# An Antibody on a Loop-Built Face: Reading a Redox-Active Disulfide Protein

A surface built from loops poses an awkward chemical problem. It offers exposed backbone, a few small polar side chains and scattered charges, with only modest greasy patches between them. The target here, a redox-active disulfide protein from Geobacteraceae, presents such a face. Its T8, the G46–L50 segment and the G63–L65 turn lie in loops, flanked by the acid D12, the bases K44 and K64, and nonpolar I39 and L43.

Target sequence: MKIEVLGTGCVDCITLYENTKKALAESGKQGEVLKVVEISSMLKYGITSLPALVIDGQLTCSGKLLSVAEIKGMI

The binder is an antibody Fv with a heavy chain (HC) and a light chain (LC), each numbered sequentially from its first residue.

Starting binder: VH: QVQLQQSGPELVRPGVSVKISCKGSGYIFRYHGMHWVKQSHAESLEWIGVILTFIGYTNYNQKFKDKATMTVDISSSTAYLELARLTSEDSAIYYCARPGTTSRGLLYWGQGTLVTVSS VL: DIVMTQTPKFLLVSAGDKVTITCKASQSISNILTWYQQKPGQSPKLLIYYASNRHAGVPDRFTGSGYGTDFTFTISTVQAEDLAVYFCQQSDSFPYTFGGGTKVEIK

Predicted complex (target, then binder):
Amino acid sequence: MKIEVLGTGCVDCITLYENTKKALAESGKQGEVLKVVEISSMLKYGITSLPALVIDGQLTCSGKLLSVAEIKGMI
Amino acid sequence: QVQLQQSGPELVRPGVSVKISCKGSGYIFRYHGMHWVKQSHAESLEWIGVILTFIGYTNYNQKFKDKATMTVDISSSTAYLELARLTSEDSAIYYCARPGTTSRGLLYWGQGTLVTVSS
Amino acid sequence: DIVMTQTPKFLLVSAGDKVTITCKASQSISNILTWYQQKPGQSPKLLIYYASNRHAGVPDRFTGSGYGTDFTFTISTVQAEDLAVYFCQQSDSFPYTFGGGTKVEIK
Repeated sequence: MKIEVLGTGCVDCITLYENTKKALAESGKQGEVLKVVEISSMLKYGITSLPALVIDGQLTCSGKLLSVAEIKGMI
Repeated sequence: QVQLQQSGPELVRPGVSVKISCKGSGYIFRYHGMHWVKQSHAESLEWIGVILTFIGYTNYNQKFKDKATMTVDISSSTAYLELARLTSEDSAIYYCARPGTTSRGLLYWGQGTLVTVSS
Repeated sequence: DIVMTQTPKFLLVSAGDKVTITCKASQSISNILTWYQQKPGQSPKLLIYYASNRHAGVPDRFTGSGYGTDFTFTISTVQAEDLAVYFCQQSDSFPYTFGGGTKVEIK
């Protein structure tokens, strides 16, 4: 699976990225976690709330800082 | 409870400008972009654009690029839509709206601001 | 711009009838389609997101389906309080675009 964490490098965006890496590792599932900071990528997805989580090309959450447990429930 | 409270109705003459406000409460204002939507008739909704409050970036529907200006004041949790050089075609209800957290759909809407342009 | 073609424009139905509304997108929007209900004098209300997911509190009689370009919204047994204009909207890409609306009246 491919998980993209969208943000502009703020503390909340960095936290979501680290929580996502931890959730994937704890799930035992195979995949990669990418940090996306470019405005052009956010516009490509039509995303207007940050931080955001995109799983296999689909926006699953935006404008909310997810916990490790919440992310594990989504993957 | 997320609420979007808009400024009251405007009755204006052609050629002037109007500035509509939208105050957000019950959520972290900077996390969510503010969208603006025009309703000319019961069957006509048009997306004007979005302002990304967290970075100040604006994306306008090209149709409204020379008509509309979106700004925000983070400290008061208020978004603004300014409409310039008004004509009768600008008479409409204008909504602010914010997406939900699970999709890109516009979940929370202001009550609307009626703008009437009359000579 | 992605054009959303919504049909029909108008329905006059009896309580208990099934209502079916369709939207066609001019290009694929995958499942990134929202259905709104707007009752007279009110702001639009989100009913269905991602083509088929009911928002919390939306009655089961409202359903949506579709993927790509062809989308369907259904009210299985229409009720008097369902008198409204219904809109589809794509948010796959900017600018967001709406369908032309379907006015549903109950006779």

All structures described here are modelled. Each verdict on binding is likewise a computed one, taken from how a structure prediction model rated the interface, and nothing was measured. Each variant was compared with the reference, meaning the best design up to that point.

## The First Heavy-Chain Loop, Facing D12 and T48

The first variant combined HC Y31R + LC D92S. HC Y31, in CDR-H1, hydrogen-bonded to target D12, packed on D12 and G63, and paired backbone to backbone with L50. LC D92, in CDR-L3, only grazed K44, Y45 and G46. Under this variant, interaction with the target was predicted to be favoured, and it became the reference. HC R31 formed a salt bridge with D12 while keeping the L50 pairing and the G63 packing; LC S92 made no steady contact. Opposite charges probably helped at D12, though the two mutations were not separated.

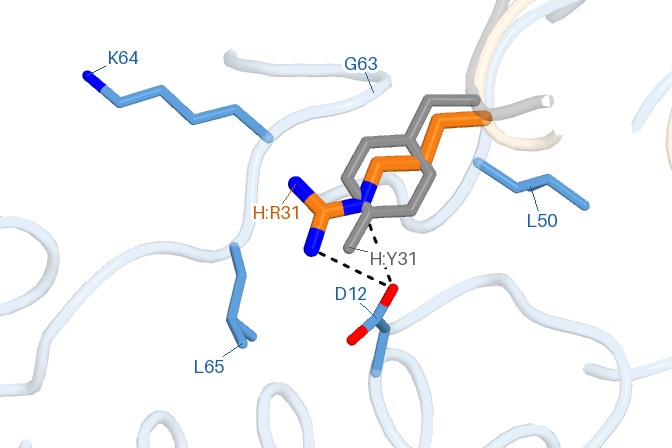
Close-up of HC Y31R near target D12, L50 and G63, with the old side chain in gray, the new one in orange and the target's residues in blue. The close-ups each come from a single predicted structure, whose polar contacts are dashed; some don't hold up in repeat predictions, and the text doesn't count them.

The next variant was HC G33L + HC T101G. G33 paired through its backbone with target T48; T101, in CDR-H3, paired the same way with S62 and packed on K64. The variant was expected to show far weaker binding than the reference, which was retained. L33 kept its pairing and added packing on I47 and T48, but G101 exchanged its S62 pairing for a backbone hydrogen bond to T48. The whole pose shifted, and HC H32 lost its hydrogen bonds to S49 and G63. A bulkier residue at 33 may have been hard to accommodate, but either mutation could be responsible.

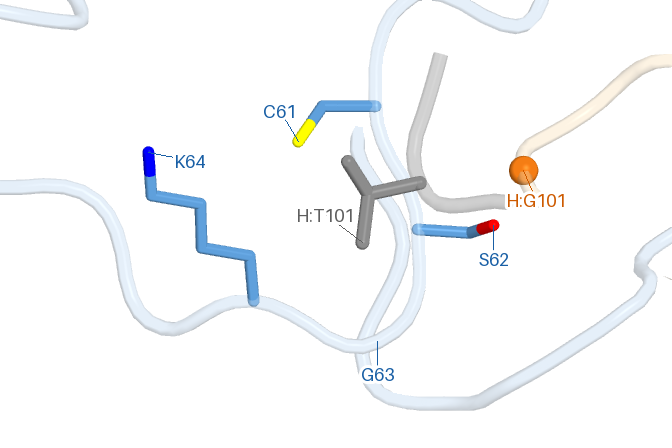
Close-up of HC T101G near target S62, G63 and K64.

HC R31E + HC T101L followed. In the reference, R31 held D12 by its salt bridge, paired with L50 and packed on G63, while T101 held S62 and K64. These substitutions were predicted to reduce affinity for the target severely, and the reference stood. The modelled pose was too uncertain for any new contacts to be read. Glutamate would set a negative charge near acidic D12, a likely source of repulsion, but the part played by T101L is unknown.

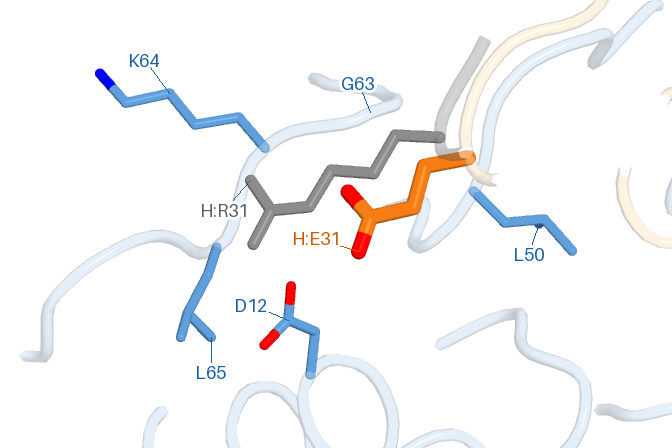
Close-up of HC R31E near target D12, L50 and G63.

## The Second Heavy-Chain Loop, over T48

With HC V50L + HC G100A, the changes moved to a CDR-H2 valine packed on target T48 and a CDR-H3 glycine that just brushed S62. With both swapped in, the binder ended up a far weaker one by prediction, and the reference was kept. L50 still packed on T48 and A100 still brushed S62. The losses lay elsewhere: HC T101 left K64, LC Y50 lost its hydrogen bond to the L59 backbone, and LC F94 no longer packed on G46. Added bulk at one or both positions may have disturbed the fit.

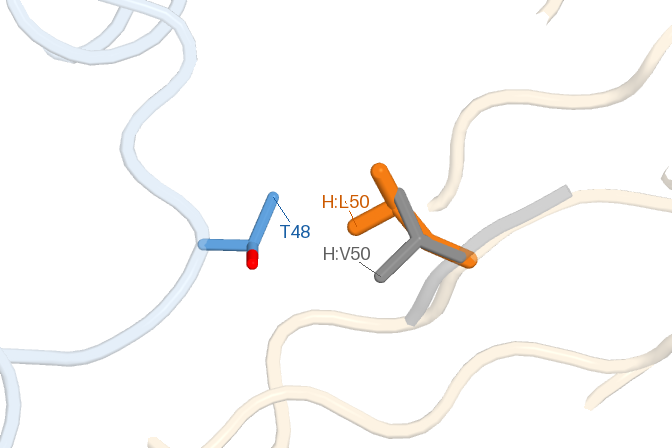
Close-up of HC V50L near target T48.

HC L52S was a single mutation at another CDR-H2 residue packed on T48. The complex between the target and this variant was predicted to bind less tightly than the reference, which remained in place. S52 hydrogen-bonded to the T48 backbone, and HC F54 and I55 found some new partners, but I55 gave up I39. Serine is small and polar, so the loss of nonpolar surface probably outweighed the new hydrogen bond.

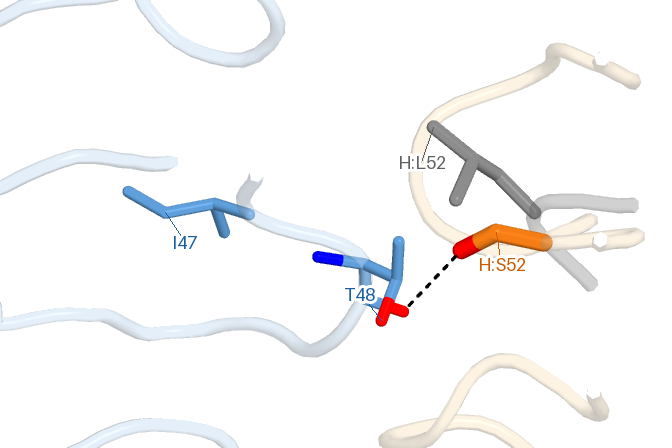
Close-up of HC L52S near target I47 and T48.

## The Turn from S62 to K64

HC H32E + HC T101R altered two residues near this turn. H32 hydrogen-bonded to target S49 and to the G63 backbone and packed on both residues; T101 paired with S62 and packed on K64. Under this variant, interaction with the target was predicted to be strongly disfavoured, so the reference did not change. E32 kept only the S49 hydrogen bond. R101 retained its S62 pairing and K64 packing, but brought a positive charge close to that lysine. Like-charge repulsion is a plausible cost, alongside the contacts lost at 32.

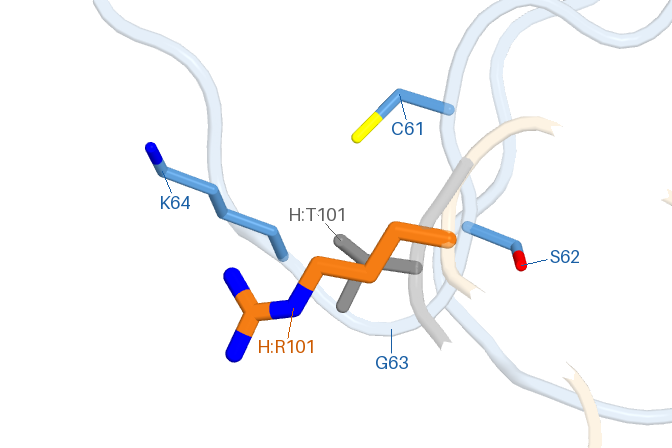
Close-up of HC T101R near target S62, G63 and K64.

## The Y45–G46 Backbone and Its Surroundings

HC R104N changed a CDR-H3 arginine that hydrogen-bonded to the Y45 backbone and packed on Y45 and G46. The variant was expected to show stronger binding than the reference, and it took over that role. N104 hydrogen-bonded to the G46 backbone instead. HC F54 gained packing on T48, while HC R30 lost its salt bridge with D12. A shorter, uncharged side chain that still hydrogen-bonds may suit this stretch better.

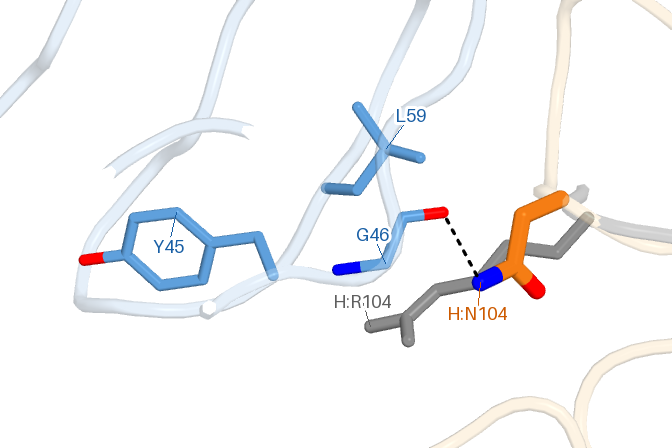
Close-up of HC R104N near target Y45, G46 and L59.

HC H32Y + HC T101D returned to the residues facing S49, G63, S62 and K64, whose contacts were as before. The pair was predicted to reduce affinity for the target sharply, and the reference was unchanged. Y32 kept its packing and its hydrogen bond to the G63 backbone but lost the one to S49. D101 kept the S62 pairing but not the K64 packing, despite its opposite charge. HC R31 gained a hydrogen bond to the G63 backbone, and HC F54 left T48. These modest changes do not fully explain so large a drop.

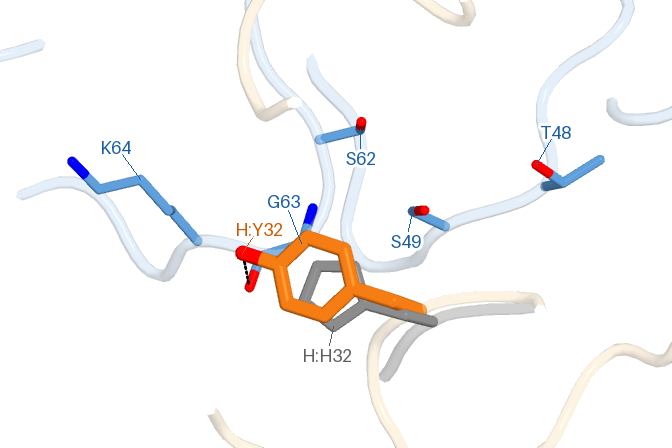
Close-up of HC H32Y near target S49 and G63.

HC N104K + LC F94G tested position 104 again, together with a CDR-L3 phenylalanine packed on L43, G46 and T48. With these swapped in, the binder ended up far weaker by prediction, and the reference held. K104 hydrogen-bonded to the Y45 backbone and packed on G46 and L59, and HC R30 regained D12. LC G94, however, made no steady contact, and LC Y96 lost its hydrogen bond to the G46 backbone. Removing a whole side chain from a nonpolar contact was probably costly, though lysine's share is unresolved.

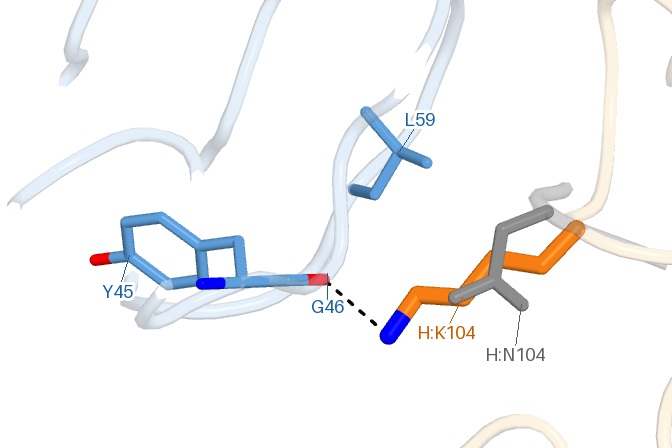
Close-up of HC N104K near target Y45, G46 and L59.

HC L52Y replaced the leucine packed on T48 with an aromatic residue. The complex with this variant was predicted to bind about as tightly as the reference, which was not replaced. Y52 packed on I39, I47 and T48 and hydrogen-bonded to the I47 backbone, while HC F54 lost T48. The larger side chain offered nonpolar contact as leucine did, and its gains may have been offset by that loss.

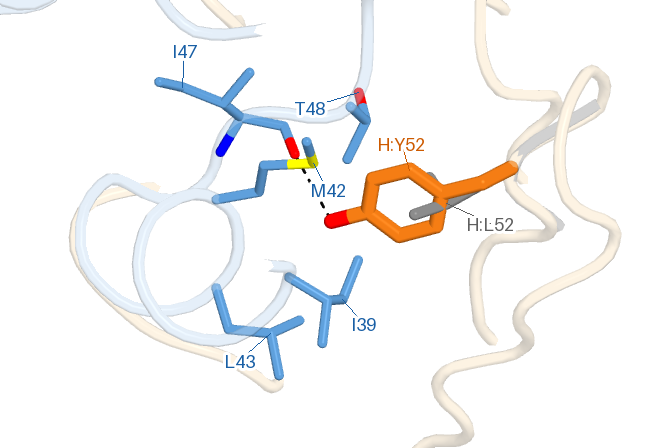
Close-up of HC L52Y near target I39, I47 and T48.

HC H35Y + LC F94L changed a CDR-H1 histidine that hydrogen-bonded to T48 and packed on it, along with the phenylalanine on L43, G46 and T48. Under this variant, interaction with the target was predicted to be disfavoured, and the reference stayed. Y35 preserved both kinds of contact with T48, but LC L94 kept only L43. HC F54 moved from T48 to T8, HC T101 lost K64, and LC Y50 lost the L59 backbone. Tyrosine's greater size may have disturbed its neighbours, but the pair cannot be untangled.

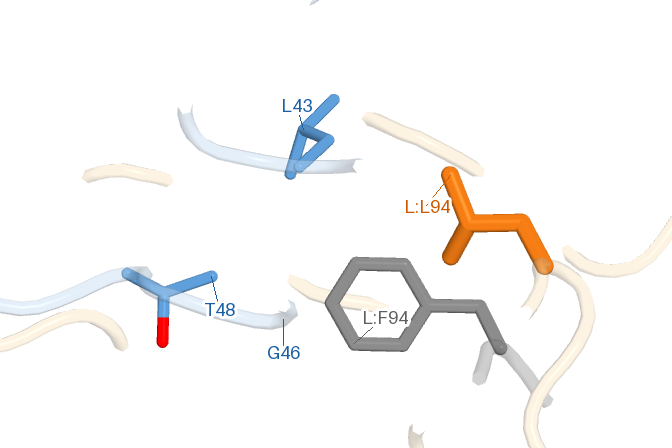
Close-up of LC F94L near target L43, G46 and T48.

HC T102D altered a CDR-H3 residue that only skimmed L59 and T60. The variant was expected to show binding on par with the reference, which was kept. D102 skimmed the same two residues. With so little contact before or after, the added charge probably had little to act on.

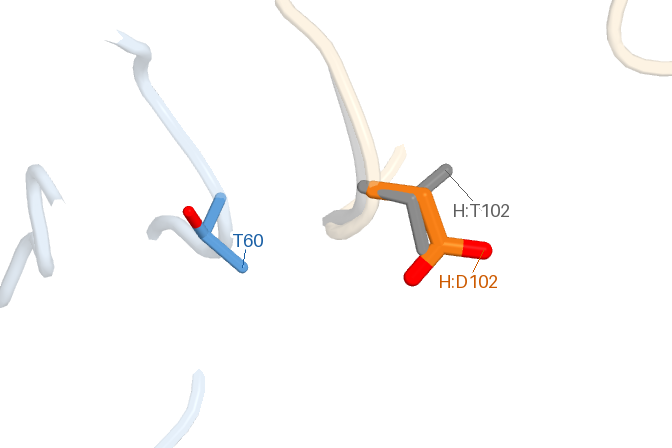
Close-up of HC T102D near target T60.

## Charge and Bulk around I39 and L43

HC R31K + HC Y57R paired the D12 contact with a CDR-H2 tyrosine packed on I39 and L43. The substitutions were predicted to reduce affinity for the target, and the reference persisted. K31 kept the salt bridge and the L50 pairing but lost its packing on G63; R57 kept I39 and lost L43. A charge beside nonpolar residues may have been unfavourable, although the lysine could also have contributed.

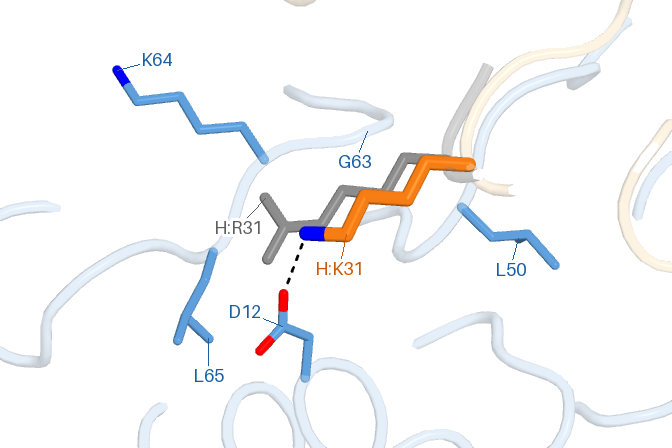
Close-up of HC R31K near target D12, L50 and G63.

HC T101N + HC N104D changed the partner of S62 and K64 and the asparagine bonded to the G46 backbone. With both swapped in, the binder ended up weaker by prediction, leaving the reference as it was. N101 kept the S62 pairing and added a side-chain hydrogen bond to that residue's backbone, but gave up K64. D104 lay near Y45, G46, I47 and L59 without a hydrogen bond. HC R30 regained D12, while HC F54 lost T48. The negative charge at 104 may have served less well than a neutral amide.

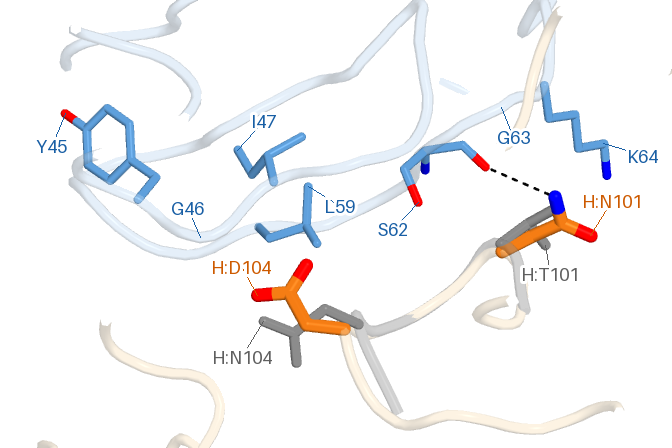
Close-up of HC T101N + N104D near target Y45, G46, S62 and K64.

HC Y57S + LC Y50A trimmed two tyrosines: one packed on I39 and L43, the other, in CDR-L2, hydrogen-bonded to the L59 backbone. The complex with this variant was predicted to bind more tightly than the reference, and it became the new one. Neither S57 nor A50 made a steady contact. HC N104 added a hydrogen bond to the Y45 backbone, while HC F54 lost T48. The contacts alone do not explain the gain; perhaps the bulky tyrosines fitted imperfectly.

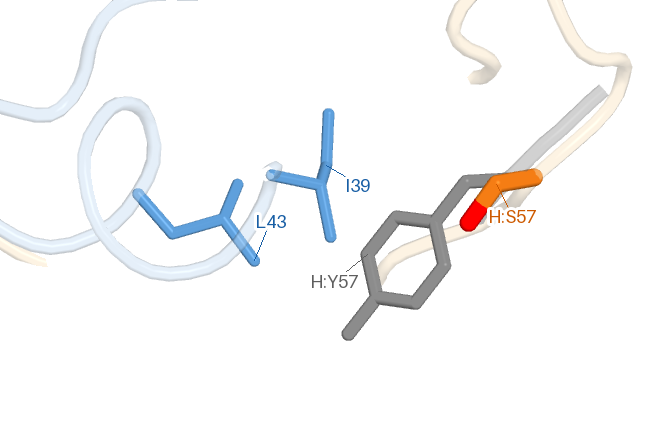
Close-up of HC Y57S near target I39 and L43.

## The Nonpolar Contacts at T48 and L43

HC V50D + LC F94L changed the valine on T48 and the phenylalanine on L43, G46 and T48. Under this variant, interaction with the target was predicted to be strongly disfavoured, and the reference was retained. D50 still packed on T48, L94 merely brushed L43, and LC Y96 lost the G46 backbone. A charge in valine's nonpolar setting is a likely problem, though the mutations came together.

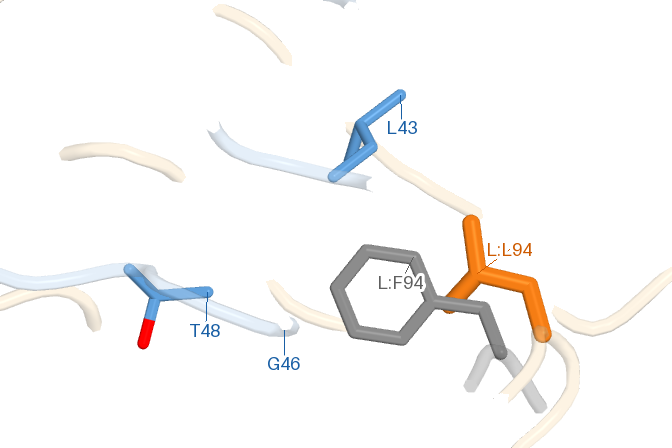
Close-up of LC F94L, from the variant with HC V50D, near target L43, G46 and T48.

LC F94I then changed the phenylalanine alone. The variant was expected to show binding on par with the reference, which stayed in place. I94 packed only on L43. A branched nonpolar side chain apparently sufficed, even with fewer contacts.

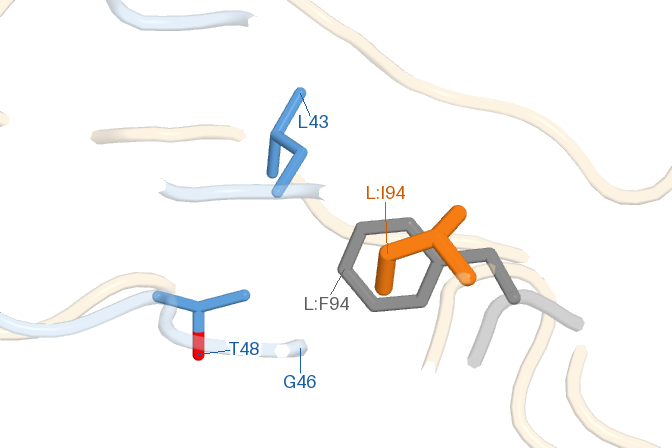
Close-up of LC F94I near target L43, G46 and T48.

HC I55F + HC S103R changed a CDR-H2 isoleucine packed on I39 and a CDR-H3 serine that brushed L59 and S62. The substitutions were predicted to reduce affinity for the target greatly, and the reference was not displaced. F55 packed on T8, I39 and M42, and R103 hydrogen-bonded to the L59 backbone. These added contacts do not explain the loss; crowding by two larger side chains is one possibility.

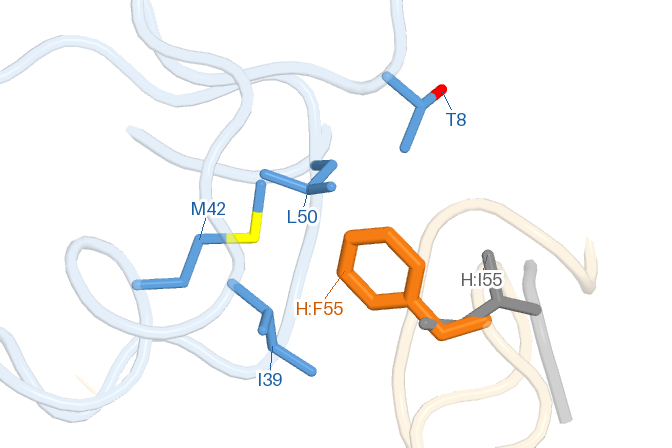
Close-up of HC I55F near target T8, I39 and M42.

## The Assembled Interface

The best design overall carried HC Y31R, Y57S and R104N with LC Y50A and D92S, and was predicted to bind far better than the starting binder.

Final binder: VH: QVQLQQSGPELVRPGVSVKISCKGSGYIFRRHGMHWVKQSHAESLEWIGVILTFIGSTNYNQKFKDKATMTVDISSSTAYLELARLTSEDSAIYYCARPGTTSNGLLYWGQGTLVTVSS VL: DIVMTQTPKFLLVSAGDKVTITCKASQSISNILTWYQQKPGQSPKLLIYAASNRHAGVPDRFTGSGYGTDFTFTISTVQAEDLAVYFCQQSSSFPYTFGGGTKVEIK

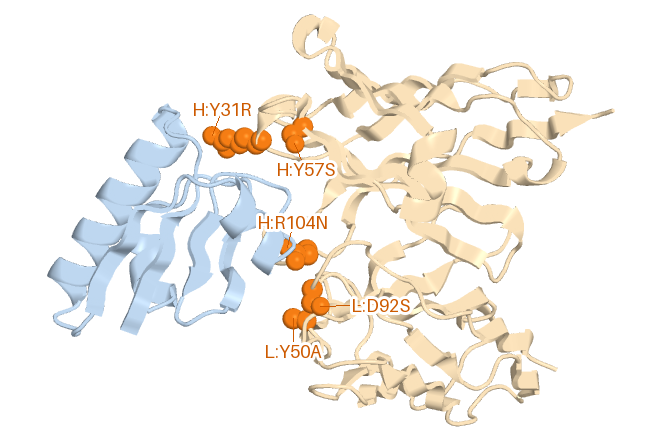
The whole final complex, with the target in pale blue, the binder in pale orange and the side chains that differ from the start as orange spheres.

## What This Target Wants from a Binder

The predictions favor a basic residue at HC 31, opposite D12. Arginine is the best supported, lysine kept the salt bridge in a weaker pair, and glutamate appeared in a variant that fared far worse. At HC 104 they favor a small, neutral side chain that hydrogen-bonds to the Y45–G46 backbone; lysine and aspartate both appeared in weaker pairs.

Around T48, HC 52 needs nonpolar surface: leucine and tyrosine were comparable, and serine alone was worse. HC 50 is best left as valine, with a charge there especially suspect. LC 94 calls for a nonpolar side chain. Isoleucine matched phenylalanine, leucine was never tested alone, and glycine is best avoided.

HC H32 and T101 are worth keeping, since every variant that changed either was predicted to be weaker, although always in combination. A positive charge at HC 101, close to K64, looks particularly unwise. HC G33, H35 and I55 also merit caution for the same reason.

Contact count is a poor guide by itself. Trimming HC Y57 and LC Y50 together was predicted to help, while enlarging HC I55 alongside S103R added contacts and was predicted to hurt.